The target is an RWD domain-containing protein from Entamoeba.

Target sequence: MSVKKPRFAVLLEDCENGQHGNLTFVSYFLQNEDDTSLSNWNGEFLFKDGSSLSFTVKCPEQYPAEVPEVTFKKVPRCTSKIQFNRNTISPVCQICKDWLNIDYNKRNLDALFTLIHDNLK

Starting minibinder sequence: MPRSAKRRKRLGNYKSFSEVFDERFELFFHGHPFSYDIFPPLHEFLDKMGFSEKQKQKIIEIFFEDMEEYEKQIEKEKKENK

Co-folded model of the target and the binder:
């Protein structure tokens, strides 16, 4: 019997992880400081050349059973494991499948951004 | 102000909300009630985020509503296994 963390607990942990800044290659935070749903985020990937790439995240009602929607301001260069529909990462691409293959109770935004980062060029 | 000397050993090793929740989540799965022990680290974390008292109250309400749905899931699984 596998017990699943409640959605809102995962979002609270995501808030804490974003505040700690554990990942050096990405910064993310709530779009609106008044947003108690904890579901809408802004962020940016930081590249070695000093440039950055802005994105938004929308955590769906079924998060973390479903992958968050990540939309980039500009489509980055990436491996074939990331596919885009317009500027949004396609939920059927390999990095989304890899994230969904993570143990349910270990799925979070840090893990998603790590998978994305590993596939950005 | 009351002294917090009984917490002296944890001065440099304070557990985050995530760590406390994960411990209590495992205990809750094994039949222990979800207790107020999670409330202080949740409240401290929400203070660090800068939420107002009204927003903290709303977030805490949503959190415990989610926990109620989780309790229903556990009860349903126990009935299906009988």
């Amino acid at each position: 019997m596998s017990v699943k963390k409640p959605r809102f607990a995962v979002l609270l942990e995501d808030c804490e992880n974003g505040q700690h800044g554990n990942l050096t290659f990405v910064s993310y935070f709530l779009q609106n400081e008044d947003d108690t749903s904890l579901s809408n985020w802004n962020g940016e990937f930081l590249f070695k050349d000093g440039s950055s790439l802005s994105f938004t995240v929308k955590c769906p009602e079924q998060y973390p059973a479903e992958v968050p929607e990540v939309t980039f301001k500009k489509v980055p260069r990436c491996t074939s494991k990331i596919q885009f529909n317009r500027n949004t990462i396609s939920p059927v691409c390999q990095i989304c499948k890899d994230w969904l293959n993570i143990d349910y109770n270990k799925r979070n935004l840090d893990a998603l951004f790590t998978l994305i980062h590993d596939n950005l060029k | 102000m009351p002294r917090s000397a009984k917490r002296r050993k944890r001065l440099g090793n304070y557990k985050s909300f995530s760590e406390v929740f994960d411990e209590r989540f495992e205990l809750f799965f094994h039949g222990h009630p979800f207790s107020y022990d999670i409330f202080p680290p949740l409240h401290e974390f929400l203070d660090k985020m800068g939420f107002s008292e009204k927003q903290k109250q709303k977030i805490i309400e949503i959190f415990f509503e989610d926990m109620e749905e989780y309790e229903k899931q556990i009860e349903k699984e126990k009935k299906e296994n009988k």

Every structure and binding effect described here is a computational prediction, not a measurement.

Phe17Ala + Tyr70Phe vs. the parent sequence, which for now is the starting minibinder: predicted to be much weaker. In the parent, binder Phe17 rests against target Leu12 and Glu13, while binder Tyr70 lies on target Val3 and Pro6. The variant has no reliable pose to inspect. Removing a whole ring at 17 seems more disruptive than removing a hydroxyl at 70, but the two effects can't be separated.

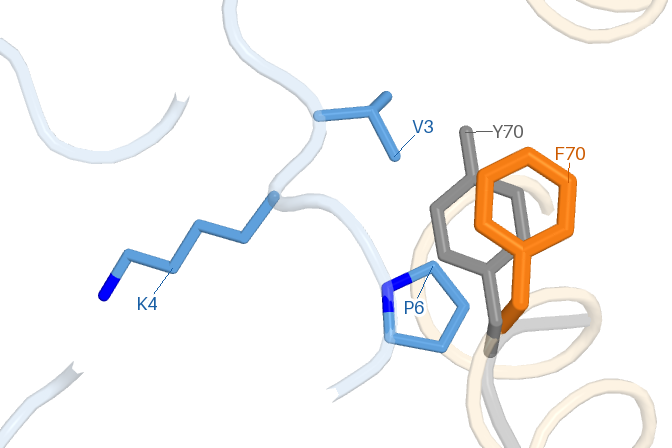
Tyr70Phe near target Val3, Lys4 and Pro6, with the old side chain in gray, the new one in orange and target residues in blue. Dashes in these pictures mark polar contacts in a single prediction; a bond that most other predictions lack is treated as absent in the text.

Introduced into the parent sequence, Ser18Gln + Asp22Tyr produces a predicted loss in binding. Both sites are in the binder's second helix, where Ser18 hydrogen-bonds to target Glu16 and Asp22 forms a salt bridge with target Lys5. Tyrosine would relieve the repulsion between Asp22 and target Glu13, but it gives up the salt bridge, and glutamine may be too long for position 18. The model can't place this variant with confidence.

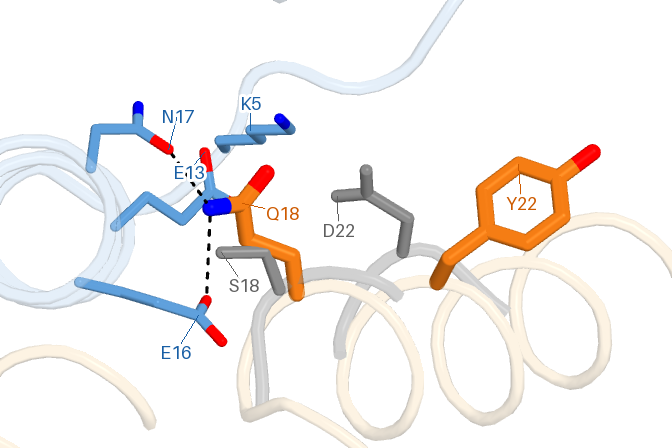
Ser18Gln + Asp22Tyr with target Lys5, Glu13, Glu16 and Asn17.

Ile59Phe, applied to this binder, is expected to yield a looser binder of the target. Ile59, in the binder's fourth helix, sits against target Phe8 and Thr36. Phenylalanine is also hydrophobic, so the likely problem is shape: a larger, rigid ring may not fit the space that isoleucine fills. No dependable pose is available to confirm a clash.

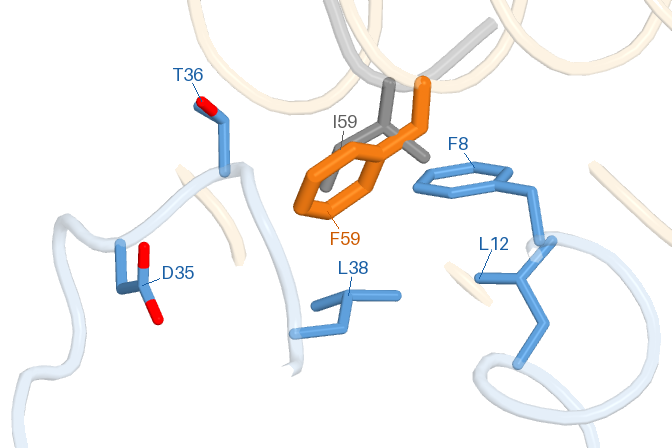
Ile59Phe among target Phe8, Leu12, Asp35, Thr36 and Leu38.

For the Asp22His + Phe63Trp variant, computed binding is diminished. Binder Phe63 covers Phe8, Ala9 and Leu12, a hydrophobic patch on a target helix, and tryptophan could overfill that spot. Histidine at 22, meanwhile, has no negative charge to offer target Lys5. Either could be responsible, and the variant's position on the target is unresolved.

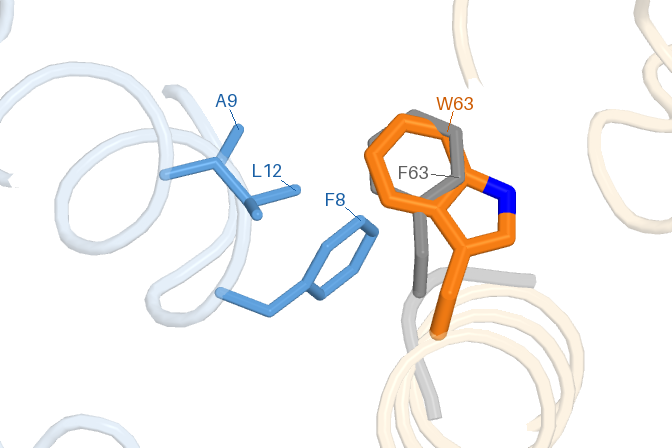
Phe63Trp beside target Phe8, Ala9 and Leu12.

What happens to predicted binding with Ser18Gly is that it stays put. The side-chain hydrogen bond to target Glu16 and the contact with target Glu13 disappear, and binder Phe17 also loses touch with Glu13. Glycine does keep the backbone hydrogen bond to Glu16, which suggests that the main chain matters more here than the hydroxyl. With no gain, the parent keeps its serine.

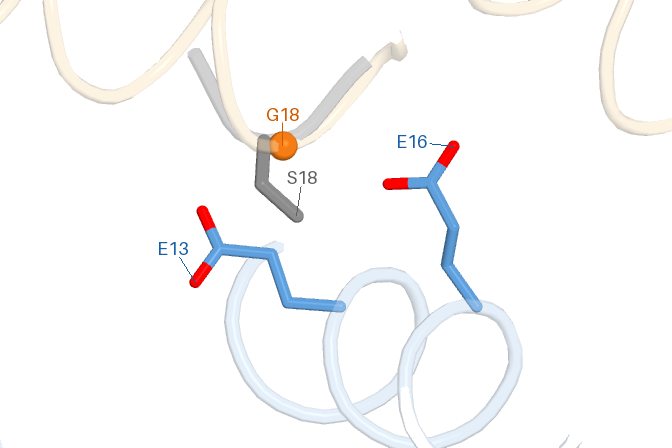
Ser18Gly next to target Glu13 and Glu16.

Looking at Met49Ile + Ile59Ser, the computed verdict on binding is unfavorable. Met49, in a binder loop, reaches target Cys15 and Gln19, and isoleucine is shorter and stiffer. Serine at 59 removes most of the hydrocarbon that meets target Phe8. That lost packing is a plausible cause, although with two substitutions and an uncertain pose it remains an inference.

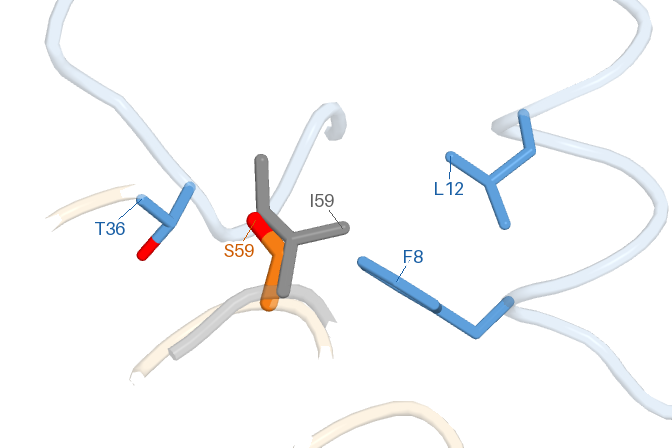
Ile59Ser with target Phe8, Leu12 and Thr36.

Leu46Trp + Phe51Arg vs. the parent sequence: weaker in the prediction. Binder Leu46 only grazes target Leu12, and binder Phe51 is at the edge of contact with target Leu30, Glu33, Asp35 and Leu38. Such light contacts don't explain the loss, and no convincing pose emerges. Added bulk at 46 or charge at 51 might disturb the binder's own packing.

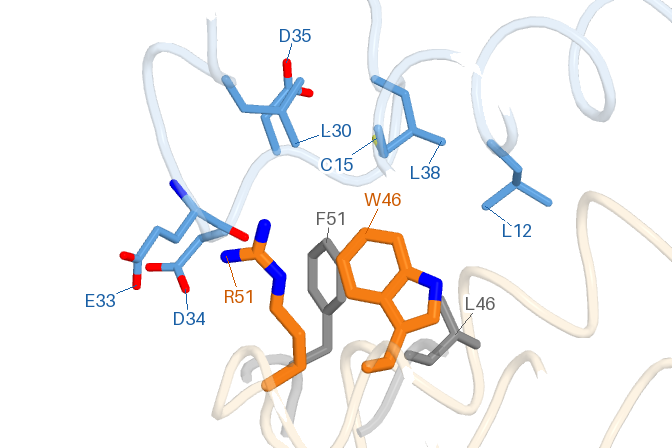
Leu46Trp + Phe51Arg with target Leu12, Cys15, Leu30, Glu33, Asp34, Asp35 and Leu38.

Introduced into the parent sequence, Ser18Val lowers modelled binding. Valine can't make serine's side-chain hydrogen bond to target Glu16, but neither can glycine, which is tolerated. Size is the better explanation: a branched, nonpolar group may crowd target Glu13 and Glu16 and hinder the backbone hydrogen bond. That would also fit the earlier glutamine variant, though neither has a trustworthy pose.

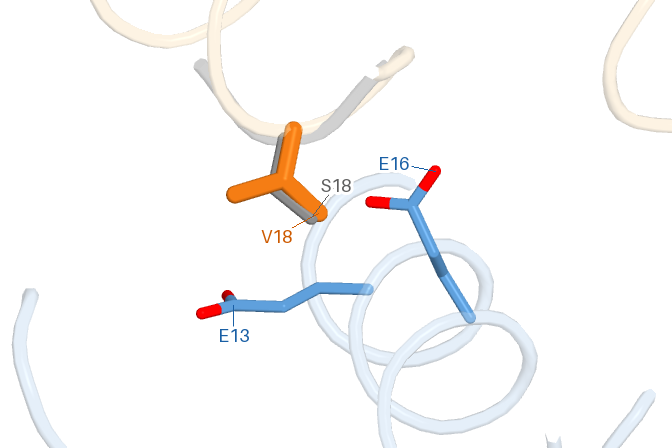
Ser18Val beside target Glu13 and Glu16.

Phe17Ala + Phe25Ile, applied to this binder, yields a much looser binder by prediction. Two rings leave the binder's second helix: Phe17 from target Leu12 and Glu13, and Phe25 from target Val3, Lys4 and Lys5. The model finds no clear binding mode. Both variants carrying Phe17Ala fall sharply, which points toward that ring being important, but the substitution is never tested alone.

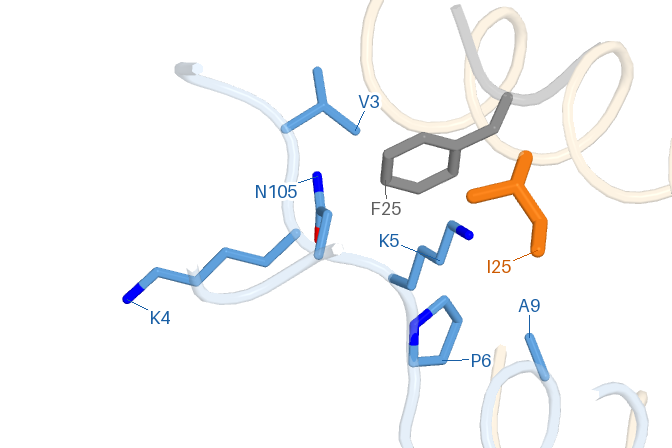
Phe25Ile near target Val3, Lys4, Lys5, Pro6, Ala9 and Asn105.

In the Leu42Asn + Lys58Arg variant, predicted binding is diminished. Leu42, in the binder's third helix, meets target Leu12, and binder Lys58 leans on target Thr36. Arginine preserves the charge and long side chain of lysine, whereas asparagine puts a polar amide where two leucines met. I would suspect position 42 first, with the caveat that the new contacts can't be reliably modelled.

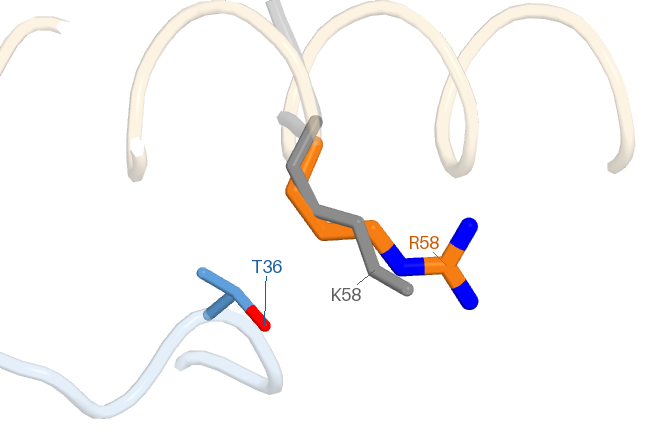
Lys58Arg next to target Thr36.

With Phe17Tyr, computed binding stays about where it is. The ring still sits on target Leu12, the backbone still bonds to target Glu16, and the new hydroxyl hydrogen-bonds to the backbone of target Ala9. Binder Gln55 also picks up the backbone of target Glu33. In exchange, binder residues 17 and 18 lose contact with target Glu13, Phe25 with target Lys4, and Met67 with target Pro6. The gains and losses appear to cancel, and the parent is unchanged.

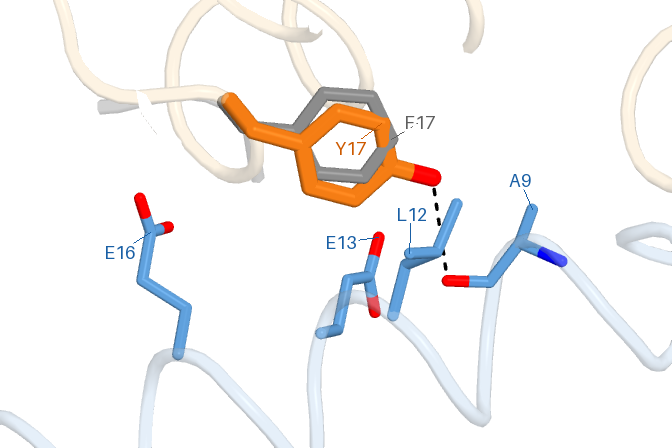
Phe17Tyr among target Ala9, Leu12, Glu13 and Glu16.

Looking at Gln55Arg, the predicted verdict is neutral. Gln55, in the binder's fourth helix, hydrogen-bonds to Asp34 and touches Thr36 in an acidic target loop. Arginine instead lies along target Glu33 and bonds to the backbone of target Asn32, Glu33 and Asp35, while binder Ser16 loses its hydrogen bond to target Glu16. A positive charge looks well suited to this loop, yet it brings no net benefit and isn't carried forward.

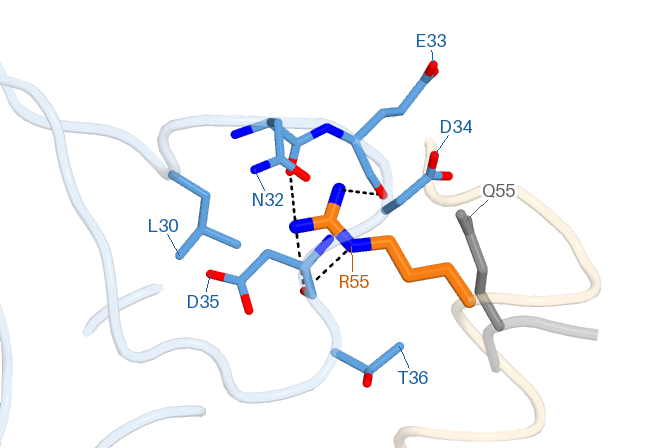
Gln55Arg with target Leu30 and the loop from Asn32 to Thr36.

Leu42Asp + Leu46Asn vs. the parent sequence: far weaker, as modelled. Both binder leucines face target Leu12, the first in direct contact and the second only marginally. A carboxylate and an amide are costly to shield from water, so they could damage this hydrophobic patch, the binder's fold, or both. The variant has no credible pose of its own.

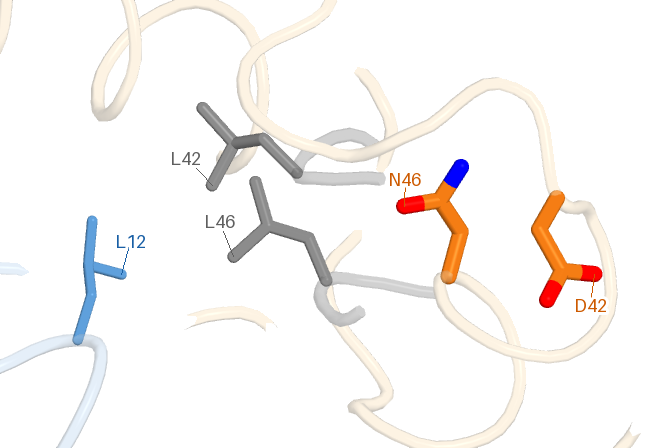
Leu42Asp + Leu46Asn near target Leu12, with the variant laid onto the parent's pose.

Introduced into the parent sequence, Ser16Gln + Phe63Tyr produces a computed loss in binding. Ser16, in the loop before the binder's second helix, hydrogen-bonds to target Glu16, and glutamine may overshoot it. Tyrosine at 63 brings a hydroxyl toward nonpolar target Phe8, Ala9 and Leu12. The pose is uncertain, and although both variants that enlarge Phe63 lose ground, each carries a second substitution.

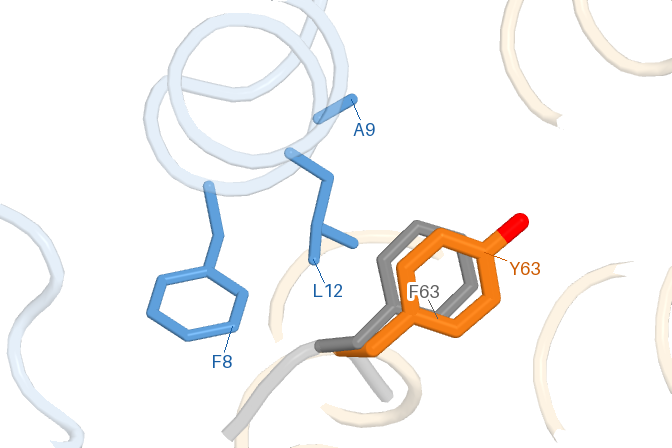
Phe63Tyr beside target Phe8, Ala9 and Leu12.

Phe29Leu + Lys58Ala, applied to this binder, is predicted to bind about as well as the parent sequence. Leucine at 29 keeps the contact with target Val3 but lets go of target Met1. Alanine at 58 hardly reaches target Thr36, and binder Asp66 no longer packs against target Phe8. Neither the ring at 29 nor the lysine at 58 seems essential, but the parent stays as it is.

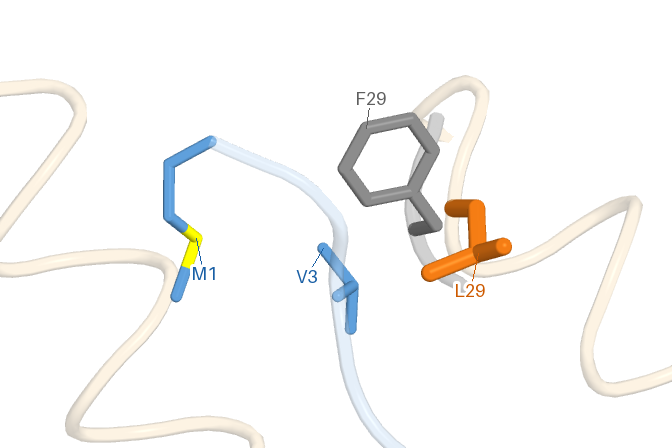
Phe29Leu next to target Met1 and Val3.

For the Gln55Ile variant, predicted binding is enhanced. Isoleucine gives up glutamine's hydrogen bond to target Asp34 and packs against both Asp34 and Thr36, while binder Phe51 comes into firm contact with target Glu33. Since arginine's hydrogen bonds bring no gain here, a compact nonpolar side chain probably serves this loop better. Exposed hydrogen bonds compete with water and often add little. This variant becomes the parent sequence.

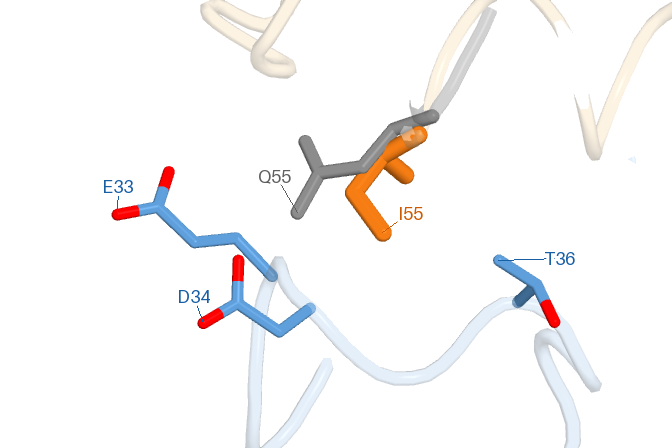
Gln55Ile with target Glu33, Asp34 and Thr36.

What happens to modelled binding with Phe29Glu + Met49Ser is that it goes up substantially. Glutamate keeps the contact that binder Phe29 makes with target Val3, while serine at 49 leaves target Cys15 and only brushes target Gln19. The gains are elsewhere: binder Phe45 reaches target Gln19, Phe51 reaches target Leu38, and Ile59 moves from target Thr36 to Leu12. Binder Leu42 comes away from target Leu12, and Asp66 from target Phe8.

The substituted residues' own contacts don't explain so large a gain. A shorter side chain at 49 may let the interface settle differently, and glutamate may suit the lysine-bearing N-terminus of the target. Neither can be credited alone, and both join the parent sequence.

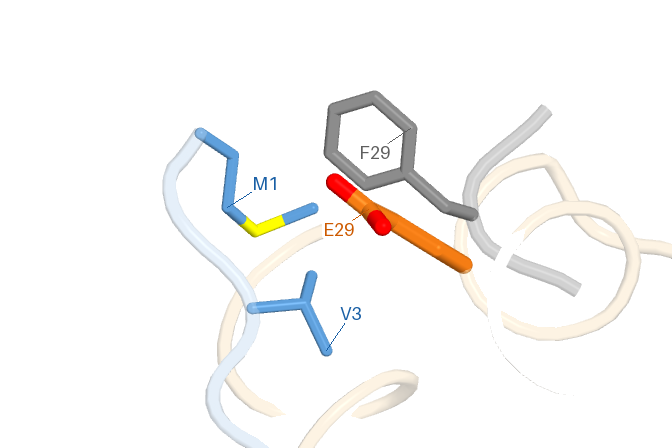
Phe29Glu near target Met1 and Val3.

Looking at Gly12Arg + Tyr70Arg, the computed verdict is favorable. Arginine at 70 keeps tyrosine's contacts with target Val3 and Pro6 and its hydrogen bond to the backbone of target Lys4, though it no longer packs against Lys4. Binder Phe45 gains target Leu12, and Asp66 gains target Pro6. Position 12 has no persistent target contact either way, but replacing glycine could steady the binder's first helix. The source of the gain is unclear, and both substitutions are kept.

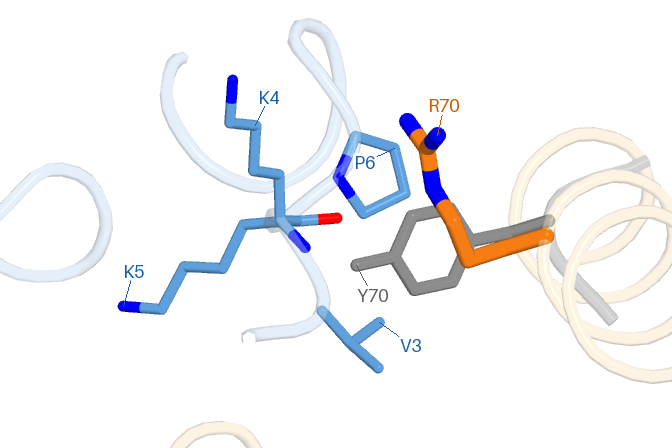
Tyr70Arg alongside target Val3, Lys4, Lys5 and Pro6.

The best design overall is therefore Gly12Arg + Phe29Glu + Met49Ser + Gln55Ile + Tyr70Arg, predicted to bind far better than the starting minibinder and with a confidently modelled interface.

Final sequence: MPRSAKRRKRLRNYKSFSEVFDERFELFEHGHPFSYDIFPPLHEFLDKSGFSEKIKQKIIEIFFEDMEEREKQIEKEKKENK

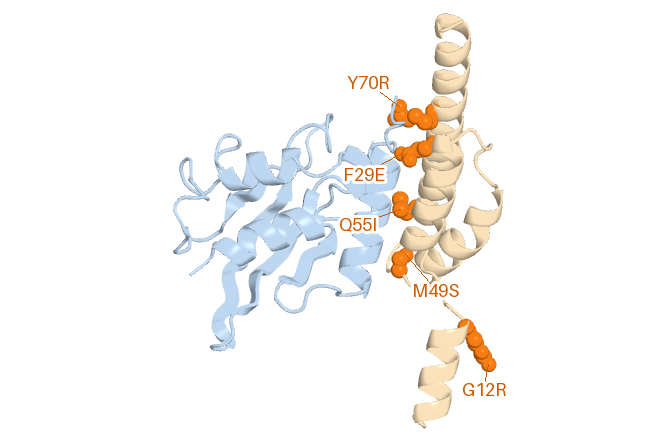
The final complex, with the target in pale blue, the binder in pale orange and the side chains that differ from the start as orange spheres.

What the predictions favor for this target is a well-fitted hydrophobic surface over its Phe8, Ala9 and Leu12. In the final model, binder Phe17, Phe21, Leu42, Phe45, Ile59, Ile62 and Phe63 provide it. Keep an aromatic ring at 17, isoleucine at 59, phenylalanine at 63 and leucines at 42 and 46. Variants with alanine at 17, bigger rings at 59 or 63, or polar groups at 42, 46 or 59 all fare worse, although only Ile59Phe is tested alone.

Beside that patch, the models favor serine or glycine at binder position 18, preserving the backbone hydrogen bonds from 17 and 18 to target Glu16. Avoid valine there, and preferably keep binder Asp22 paired with target Lys5. The target loop around Asp34 and Thr36 prefers isoleucine at binder position 55 to glutamine or arginine, with binder Phe51 packed nearby.

The target's N-terminal stretch, Val3 to Pro6, is covered by binder Phe25, Phe28, Met67, Arg70 and Ile74, and position 70 suits a long side chain that can both pack and hydrogen-bond to the backbone. Around the edges, the predictions favor serine at binder position 49 together with glutamate at 29, which in the final model hydrogen-bonds to target Asn105.